A binder at this site has to pair with the backbone of an exposed strand, cover the greasy side chains between that strand and a helix, and accommodate the helix's polar and charged groups. The target is an anti-anti-sigma factor from Azoarcus, and the binder is a nanobody. All structures and outcomes here are computed rather than measured, so real binding may differ.

Target sequence: MSHPADTDQPDAEDRLRVALTGDVDIYAAETLKAQLLDQLLRTRVLELDLAEVSLIDTAGMQILVLLKRTAEREGRELRLSQHSATAAEAIQFLGLGPFFGDPLPIQPQWT

Starting nanobody: QVQLVESGGGSVQAGGSLRLSCAASGYTYTSGLYGWFRQAPGKEREGVAALYGVDGKTYYADSVKGRFTVSLDNAKNTVYLQMNSLKPEDTALYYCAATVNIFTGPNINPPMDYWGQGTQVTVSA

Numbering runs sequentially along each chain, without an antibody scheme. Mutations are always in the binder, and target residues are marked as such. Initially, CDR3 lies along the target's strand and following loop (L16 to D23), while CDR1 and CDR2 meet the target's helix around T31, Q35 and D38. Each mutant is built on, and compared with, the best design so far.

## Mutant 1

G32Y + V100Y + N101Y introduces three tyrosines. G32 grazes target Q35, V100 rests on target L16 and V18, and N101 hydrogen-bonds to the backbone of target A19. The mutant is predicted to bind much more weakly. It has no reliable pose, perhaps because the rings crowd a close-fitting surface.

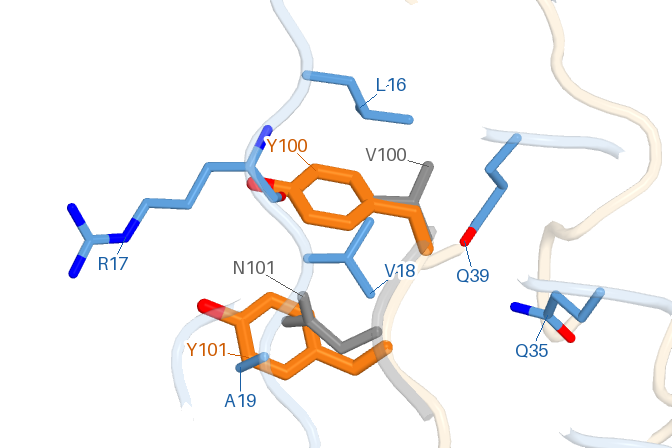
V100Y and N101Y overlaid on the earlier pose near target L16 to A19, with old side chains gray, new ones orange and target residues blue. These views use one predicted model apiece and draw its polar contacts as dashes; the text counts only contacts that most of the models share.

## Mutant 2

Y52Q + N101Y + T104H alters both sides of the site. Y52 lies against target T31 and Q35, N101 bonds to target A19, and T104 bonds to the backbone of target T21 and D23. A large drop in affinity is expected. No dependable complex emerges, and losing the short polar side chains that read the target backbone may contribute.

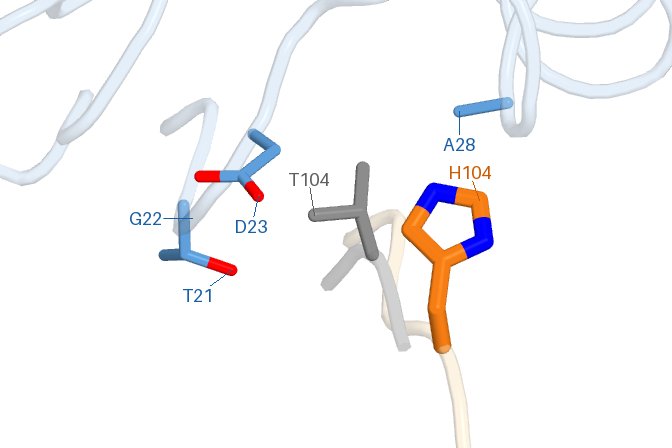
T104H beside target T21, G22, D23 and A28.

## Mutant 3

In S31R + Y52F + F103R, the outgoing S31 hydrogen-bonds to target D38 and Q35, Y52 covers target T31 and Q35, and F103 leans on target T21. Binding is predicted to weaken. R31 loses the serine's bonds and sits near target R42, where like charges probably repel. F52 keeps only target T31, while R103 still meets target T21.

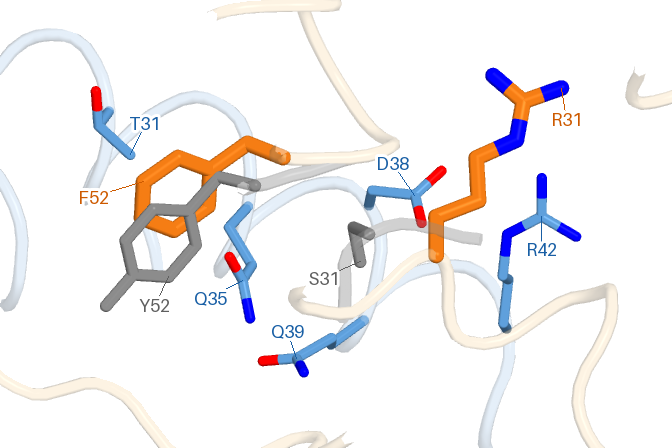
S31R and Y52F with target T31, Q35, D38 and R42.

## Mutant 4

Y27I + G32S + D55S replaces residues that brush target R42 (Y27), brush target Q35 (G32) and hydrogen-bond to target T31 (D55). This combination is expected to enhance affinity and becomes the best design so far. I27 has no lasting contact, and S32 only skims target Q35. However, S55 and V54 both gain hydrogen bonds involving backbone with target Q35, and V54 reaches target D38. Seating CDR2 this way may outweigh the lost bonds from D55 and K57 to target T31.

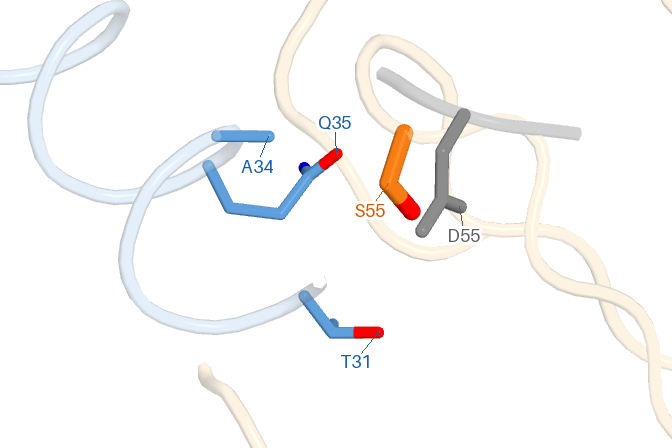
D55S next to target T31, A34 and Q35.

## Mutant 5

S31K + Y52F + F103G acts on S31, now bonded to target D38 and Q39, on Y52 over target T31 and Q35, and on F103 over target T21. Much weaker binding is predicted, with no trustworthy pose. Lysine may clash in charge with target R42, and glycine removes packing while loosening CDR3.

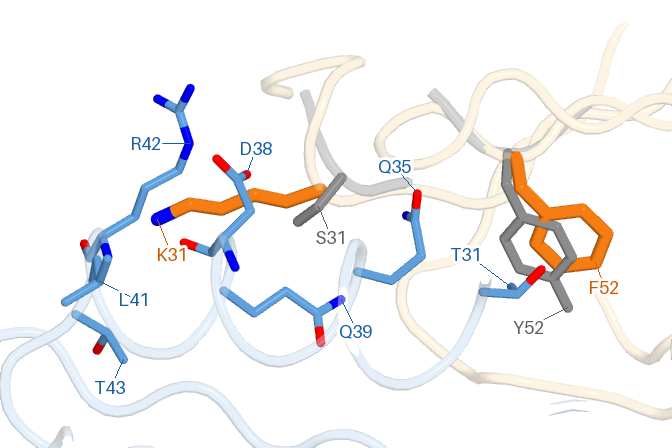
S31K and Y52F overlaid on the earlier pose near target T31, Q35, D38 and R42.

## Mutant 6

Y29R + Y52T + T104S changes Y29 at the fringe of target R42, Y52 on target T31 and Q35, and T104, which packs against target D23, A28 and L32. The mutations are expected to reduce affinity. R29 bonds to the backbone of target R42 but brings like charges together. T52 loses target T31, and V54 and S55 lose their bonds to target Q35. S104 no longer packs on target D23 or A28, suggesting that threonine's methyl helps fill this corner.

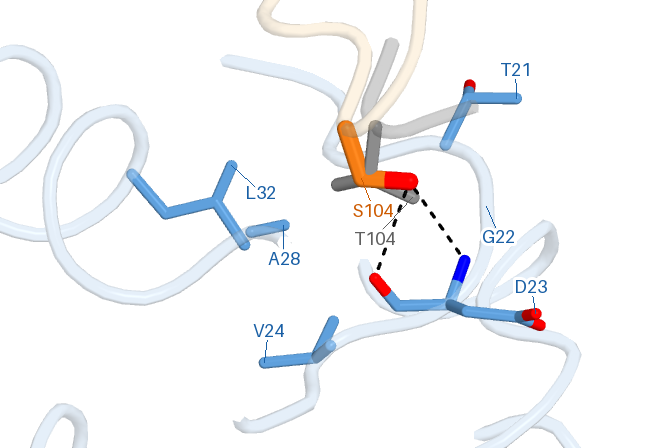
T104S among target T21, G22, D23, A28 and L32.

## Mutant 7

S31Q + Y52Q + T104Y replaces the serine bonded to target D38, the ring on target T31 and Q35, and the threonine tucked against target T21 and D23. The mutant is predicted to bind far more weakly. Its placement is uncertain, though tyrosine plausibly overfills the space beside the target loop.

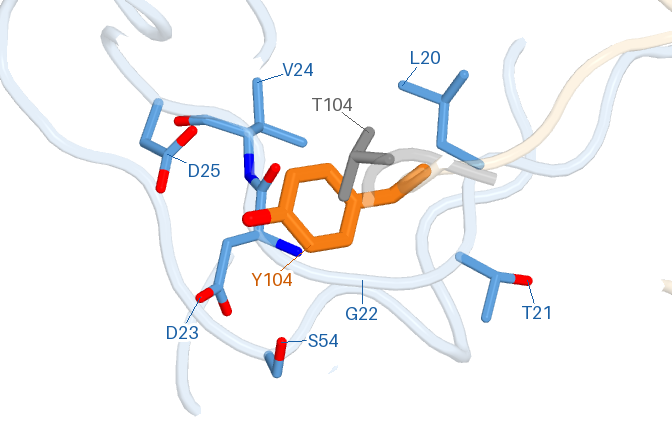
T104Y overlaid on the earlier pose beside target L20 to D25.

## Mutant 8

S32N + S55N + I102L swaps two serines near target Q35 and the isoleucine nestled among target V18, L20, Q35 and L36. Affinity is expected to fall sharply. N32 bonds to target Q35 and Q39, but N55 switches to target T31 and V54 loses its bond to target Q35. L102 trades target V18 for L32. The new hydrogen bonds apparently cannot offset the altered packing and CDR2 contacts.

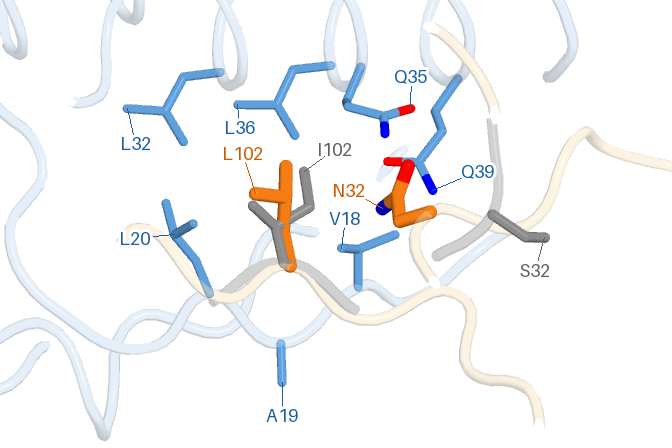
I102L and S32N with target V18, L20, L32, Q35, L36 and Q39.

## Mutant 9

S32G + S55D + I102V restores two starting residues and shortens a third. S32 skims target Q35, S55 bonds to it, and I102 reaches target V18, L20 and L36. The prediction is weaker binding. D55 returns to target T31, and V54 gives up the contacts gained in mutant 4. V102 keeps its backbone pairing but misses target V18 and L36, so it probably underfills the groove.

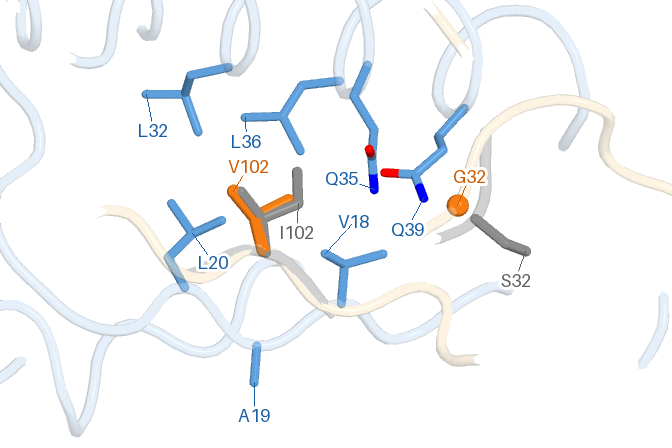
I102V and S32G with target V18, L20, L32, Q35 and L36.

## Mutant 10

N101L + I102N + T104H rewrites the stretch of CDR3 that hydrogen-bonds to target A19, T21 and D23. It is predicted to bind much more weakly, and no convincing pose is found. Leucine cannot supply the side-chain bond of N101, and N102 would put an amide among hydrophobic groups.

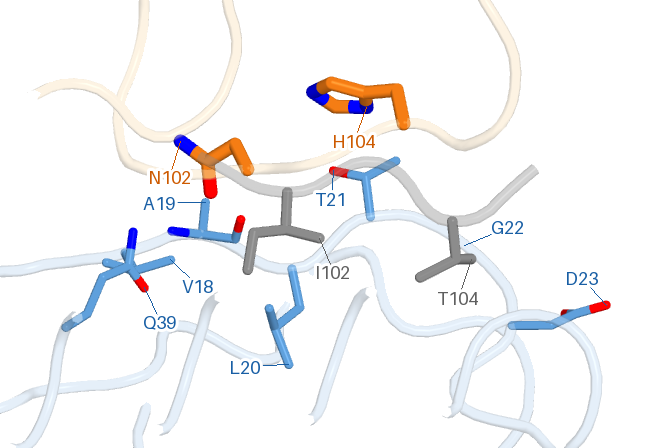
I102N and T104H overlaid on the earlier pose along target V18 to D23.

## Mutant 11

T28S + Y52F + F103W concerns T28, scarcely touching target R42, Y52 on target T31 and Q35, and F103 on target T21. These conservative swaps are expected to reduce affinity greatly. S28 and W103 keep similar contacts, but V100 lifts off target L16 and V18. F52 again loses target Q35, hinting that the hydroxyl helps it reach. The contacts do not show which mutation displaces V100.

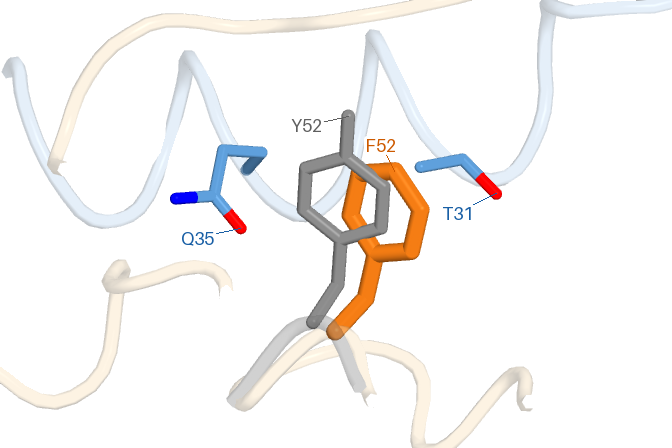
Y52F beside target T31 and Q35.

## Mutant 12

Y29P + S31E + G53S replaces Y29, which grazes target R42, S31, which bonds to target D38 and Q39, and G53, which grazes target Q35. The mutant is predicted to bind more tightly and is carried forward as the best design so far. S53 adds a hydrogen bond to target Q35, while P29 stays peripheral and E31 has no steady partner. The new bond is a plausible cause, although proline might also stiffen CDR1.

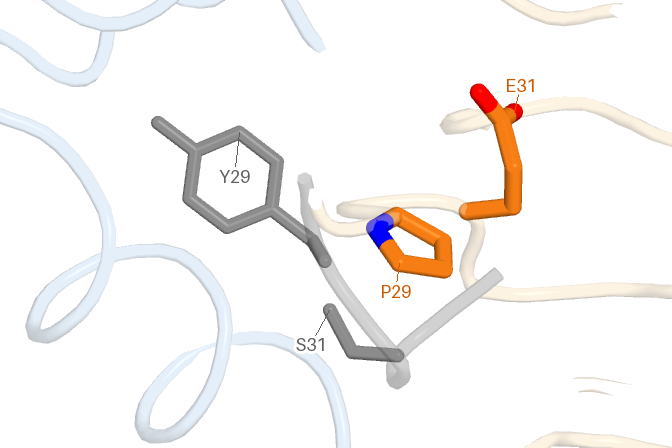
S31E and Y29P, with the old binder overlaid on the new pose and no target residue close enough to draw.

## Mutant 13

I27Y + S32A + S55T changes I27, which lacks a steady contact, and S32 and S55, both now hydrogen-bonded to target Q35. A steep loss of affinity is expected. No pose is well supported, so the cause is unclear, though small changes around target Q35 may disturb the loops' fit.

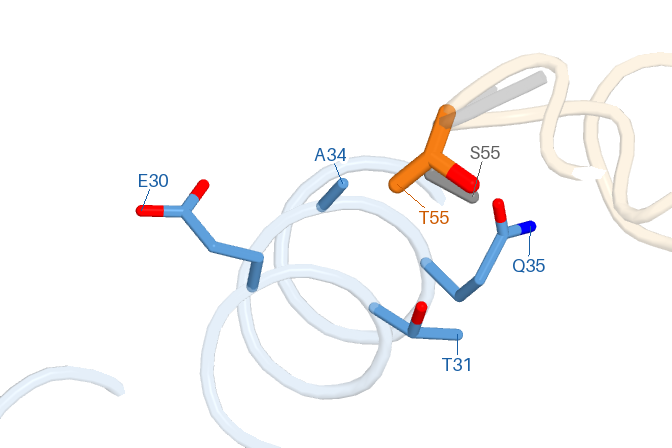
S55T overlaid on the earlier pose near target E30, T31, A34 and Q35.

## Mutant 14

V54K + N101W + F103N removes the valine resting on target A34, Q35 and D38, the asparagine bonded to target A19, and the ring on target T21. Predicted binding is far weaker, without a settled pose. Two nonpolar contacts become polar while a bulky ring replaces the amide, and any of these could be responsible.

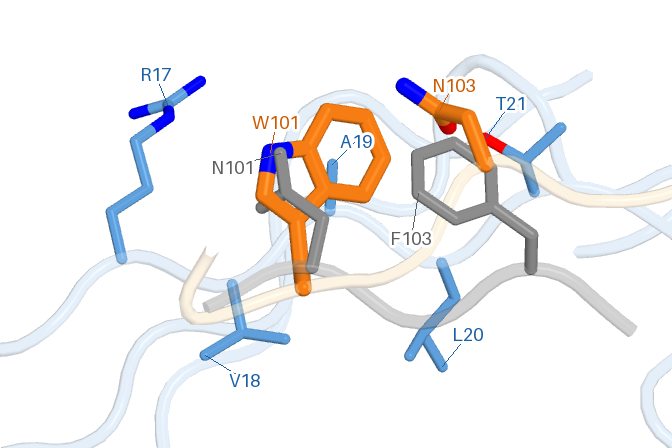
N101W and F103N overlaid on the earlier pose along target R17 to T21.

## Mutant 15

S53V + S55T + T104G replaces two serines bonded to target Q35 and the threonine fitted against target T21, D23, A28 and L32. This is expected to reduce affinity substantially. V53 loses the hydrogen bond, whereas T55 keeps its own. G104 retains only backbone pairing with target T21. The missing hydroxyls at 53 and 104, with the vacated corner, offer a likely explanation.

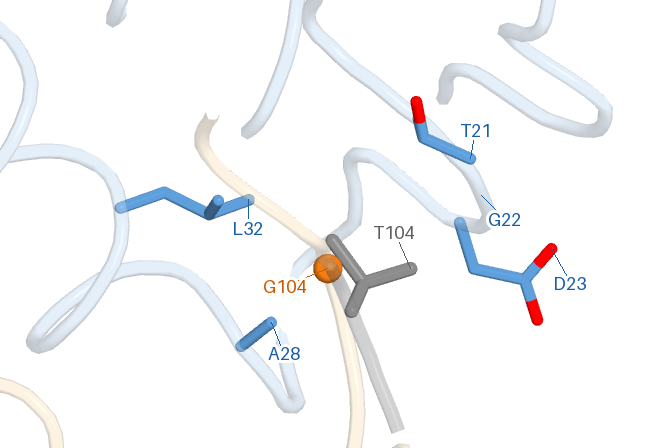
T104G beside target T21, G22, D23, A28 and L32.

## Mutant 16

S53G + V100N + N101R takes away the side chains bonded to target Q35 (S53) and A19 (N101), and the one covering target L16 and V18 (V100). The mutant is predicted to bind much more weakly. It cannot be placed reliably, perhaps because asparagine suits the greasy patch poorly and arginine is too long for the backbone bond.

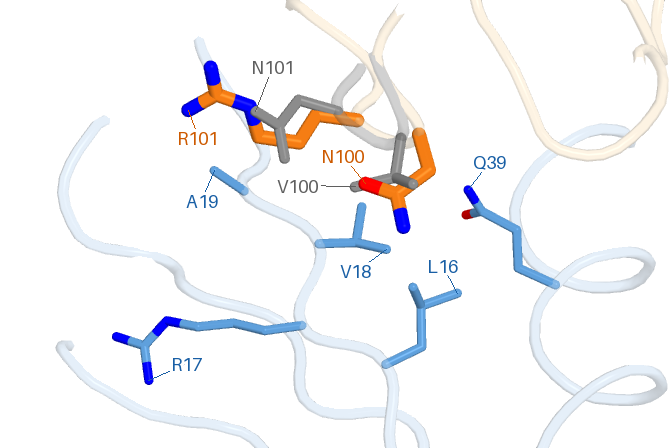
V100N and N101R overlaid on the earlier pose near target L16 to A19 and Q39.

## Mutant 17

I27N + Y52E + K57T alters I27, with no stable target contact, Y52, lying on target T31 and Q35, and K57, just brushing target T31. Expected affinity drops heavily, and the pose is unresolved. Exchanging the ring for a carboxylate is the likeliest problem, since the other positions hardly engage the target.

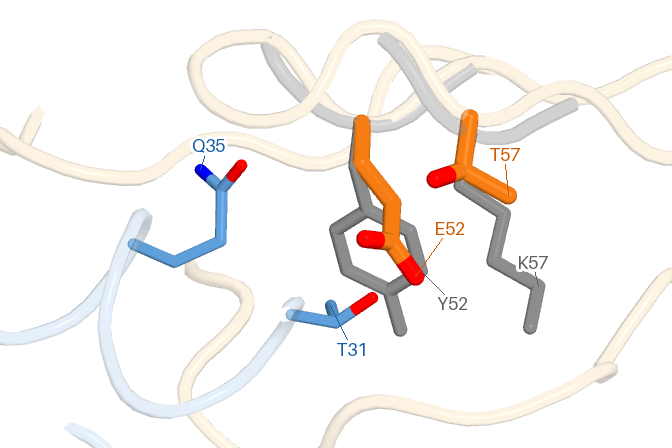
Y52E and K57T overlaid on the earlier pose near target T31 and Q35.

## Mutant 18

I27L + V100I + F103Y modifies the unengaged I27, V100 on target L16 and V18, and F103 on target T21. Predicted binding is essentially unchanged, so the best design so far stays. I100 and Y103 preserve the previous contacts, suggesting room for these small additions but little to gain.

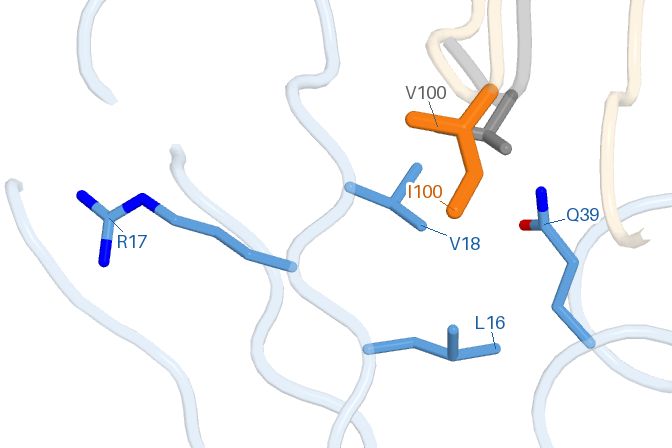
V100I with target L16, R17, V18 and Q39.

## Mutant 19

Y52Q + V100G + I102T replaces the ring on target T31 and Q35 and the aliphatic side chains covering target L16, V18, L20 and L36. Far weaker binding is predicted, with no credible pose. Stripping so much nonpolar surface probably leaves little to hold the groove.

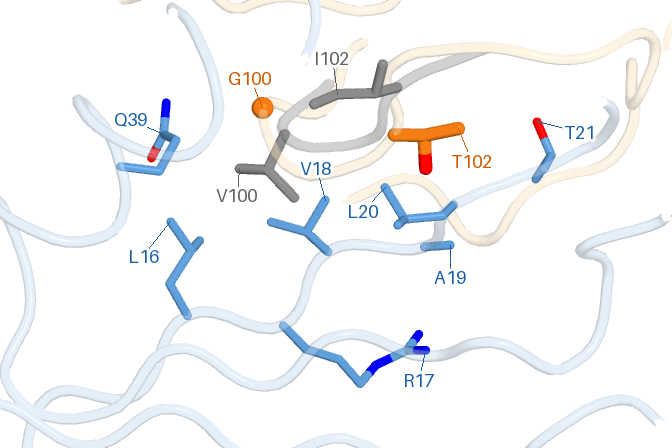
I102T and V100G overlaid on the earlier pose near target L16 to T21 and Q39.

## What the predictions favor

The best design overall is mutant 12, carrying Y27I + Y29P + S31E + G32S + G53S + D55S. It has a confidently modelled interface and is predicted to bind much more tightly than the start.

Final nanobody: QVQLVESGGGSVQAGGSLRLSCAASGITPTESLYGWFRQAPGKEREGVAALYSVSGKTYYADSVKGRFTVSLDNAKNTVYLQMNSLKPEDTALYYCAATVNIFTGPNINPPMDYWGQGTQVTVSA

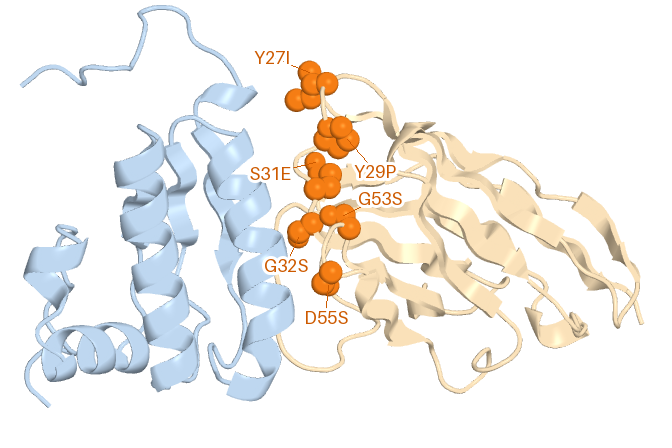
The final complex, with the target pale blue, the binder pale orange and side chains that differ from the start as orange spheres.

Because mutations always come in groups, preferences at single positions are inferences. Along the target strand, the predictions favor the original CDR3: valine or isoleucine at 100 over target L16 and V18, asparagine at 101 for the backbone of target A19, and isoleucine at 102 to fill the groove while its backbone pairs with target A19 and T21. Phenylalanine or tyrosine suits 103, and threonine at 104 supplies both hydrogen bonding and packing against the target loop.

On the helix, they favor surrounding target Q35 with tyrosine at 52, valine at 54 and small serines at 32, 53 and 55. They disfavor positive charge near target R42, bulky residues at 101 or 104, polar or shortened side chains at 100 and 102, and replacing Y52.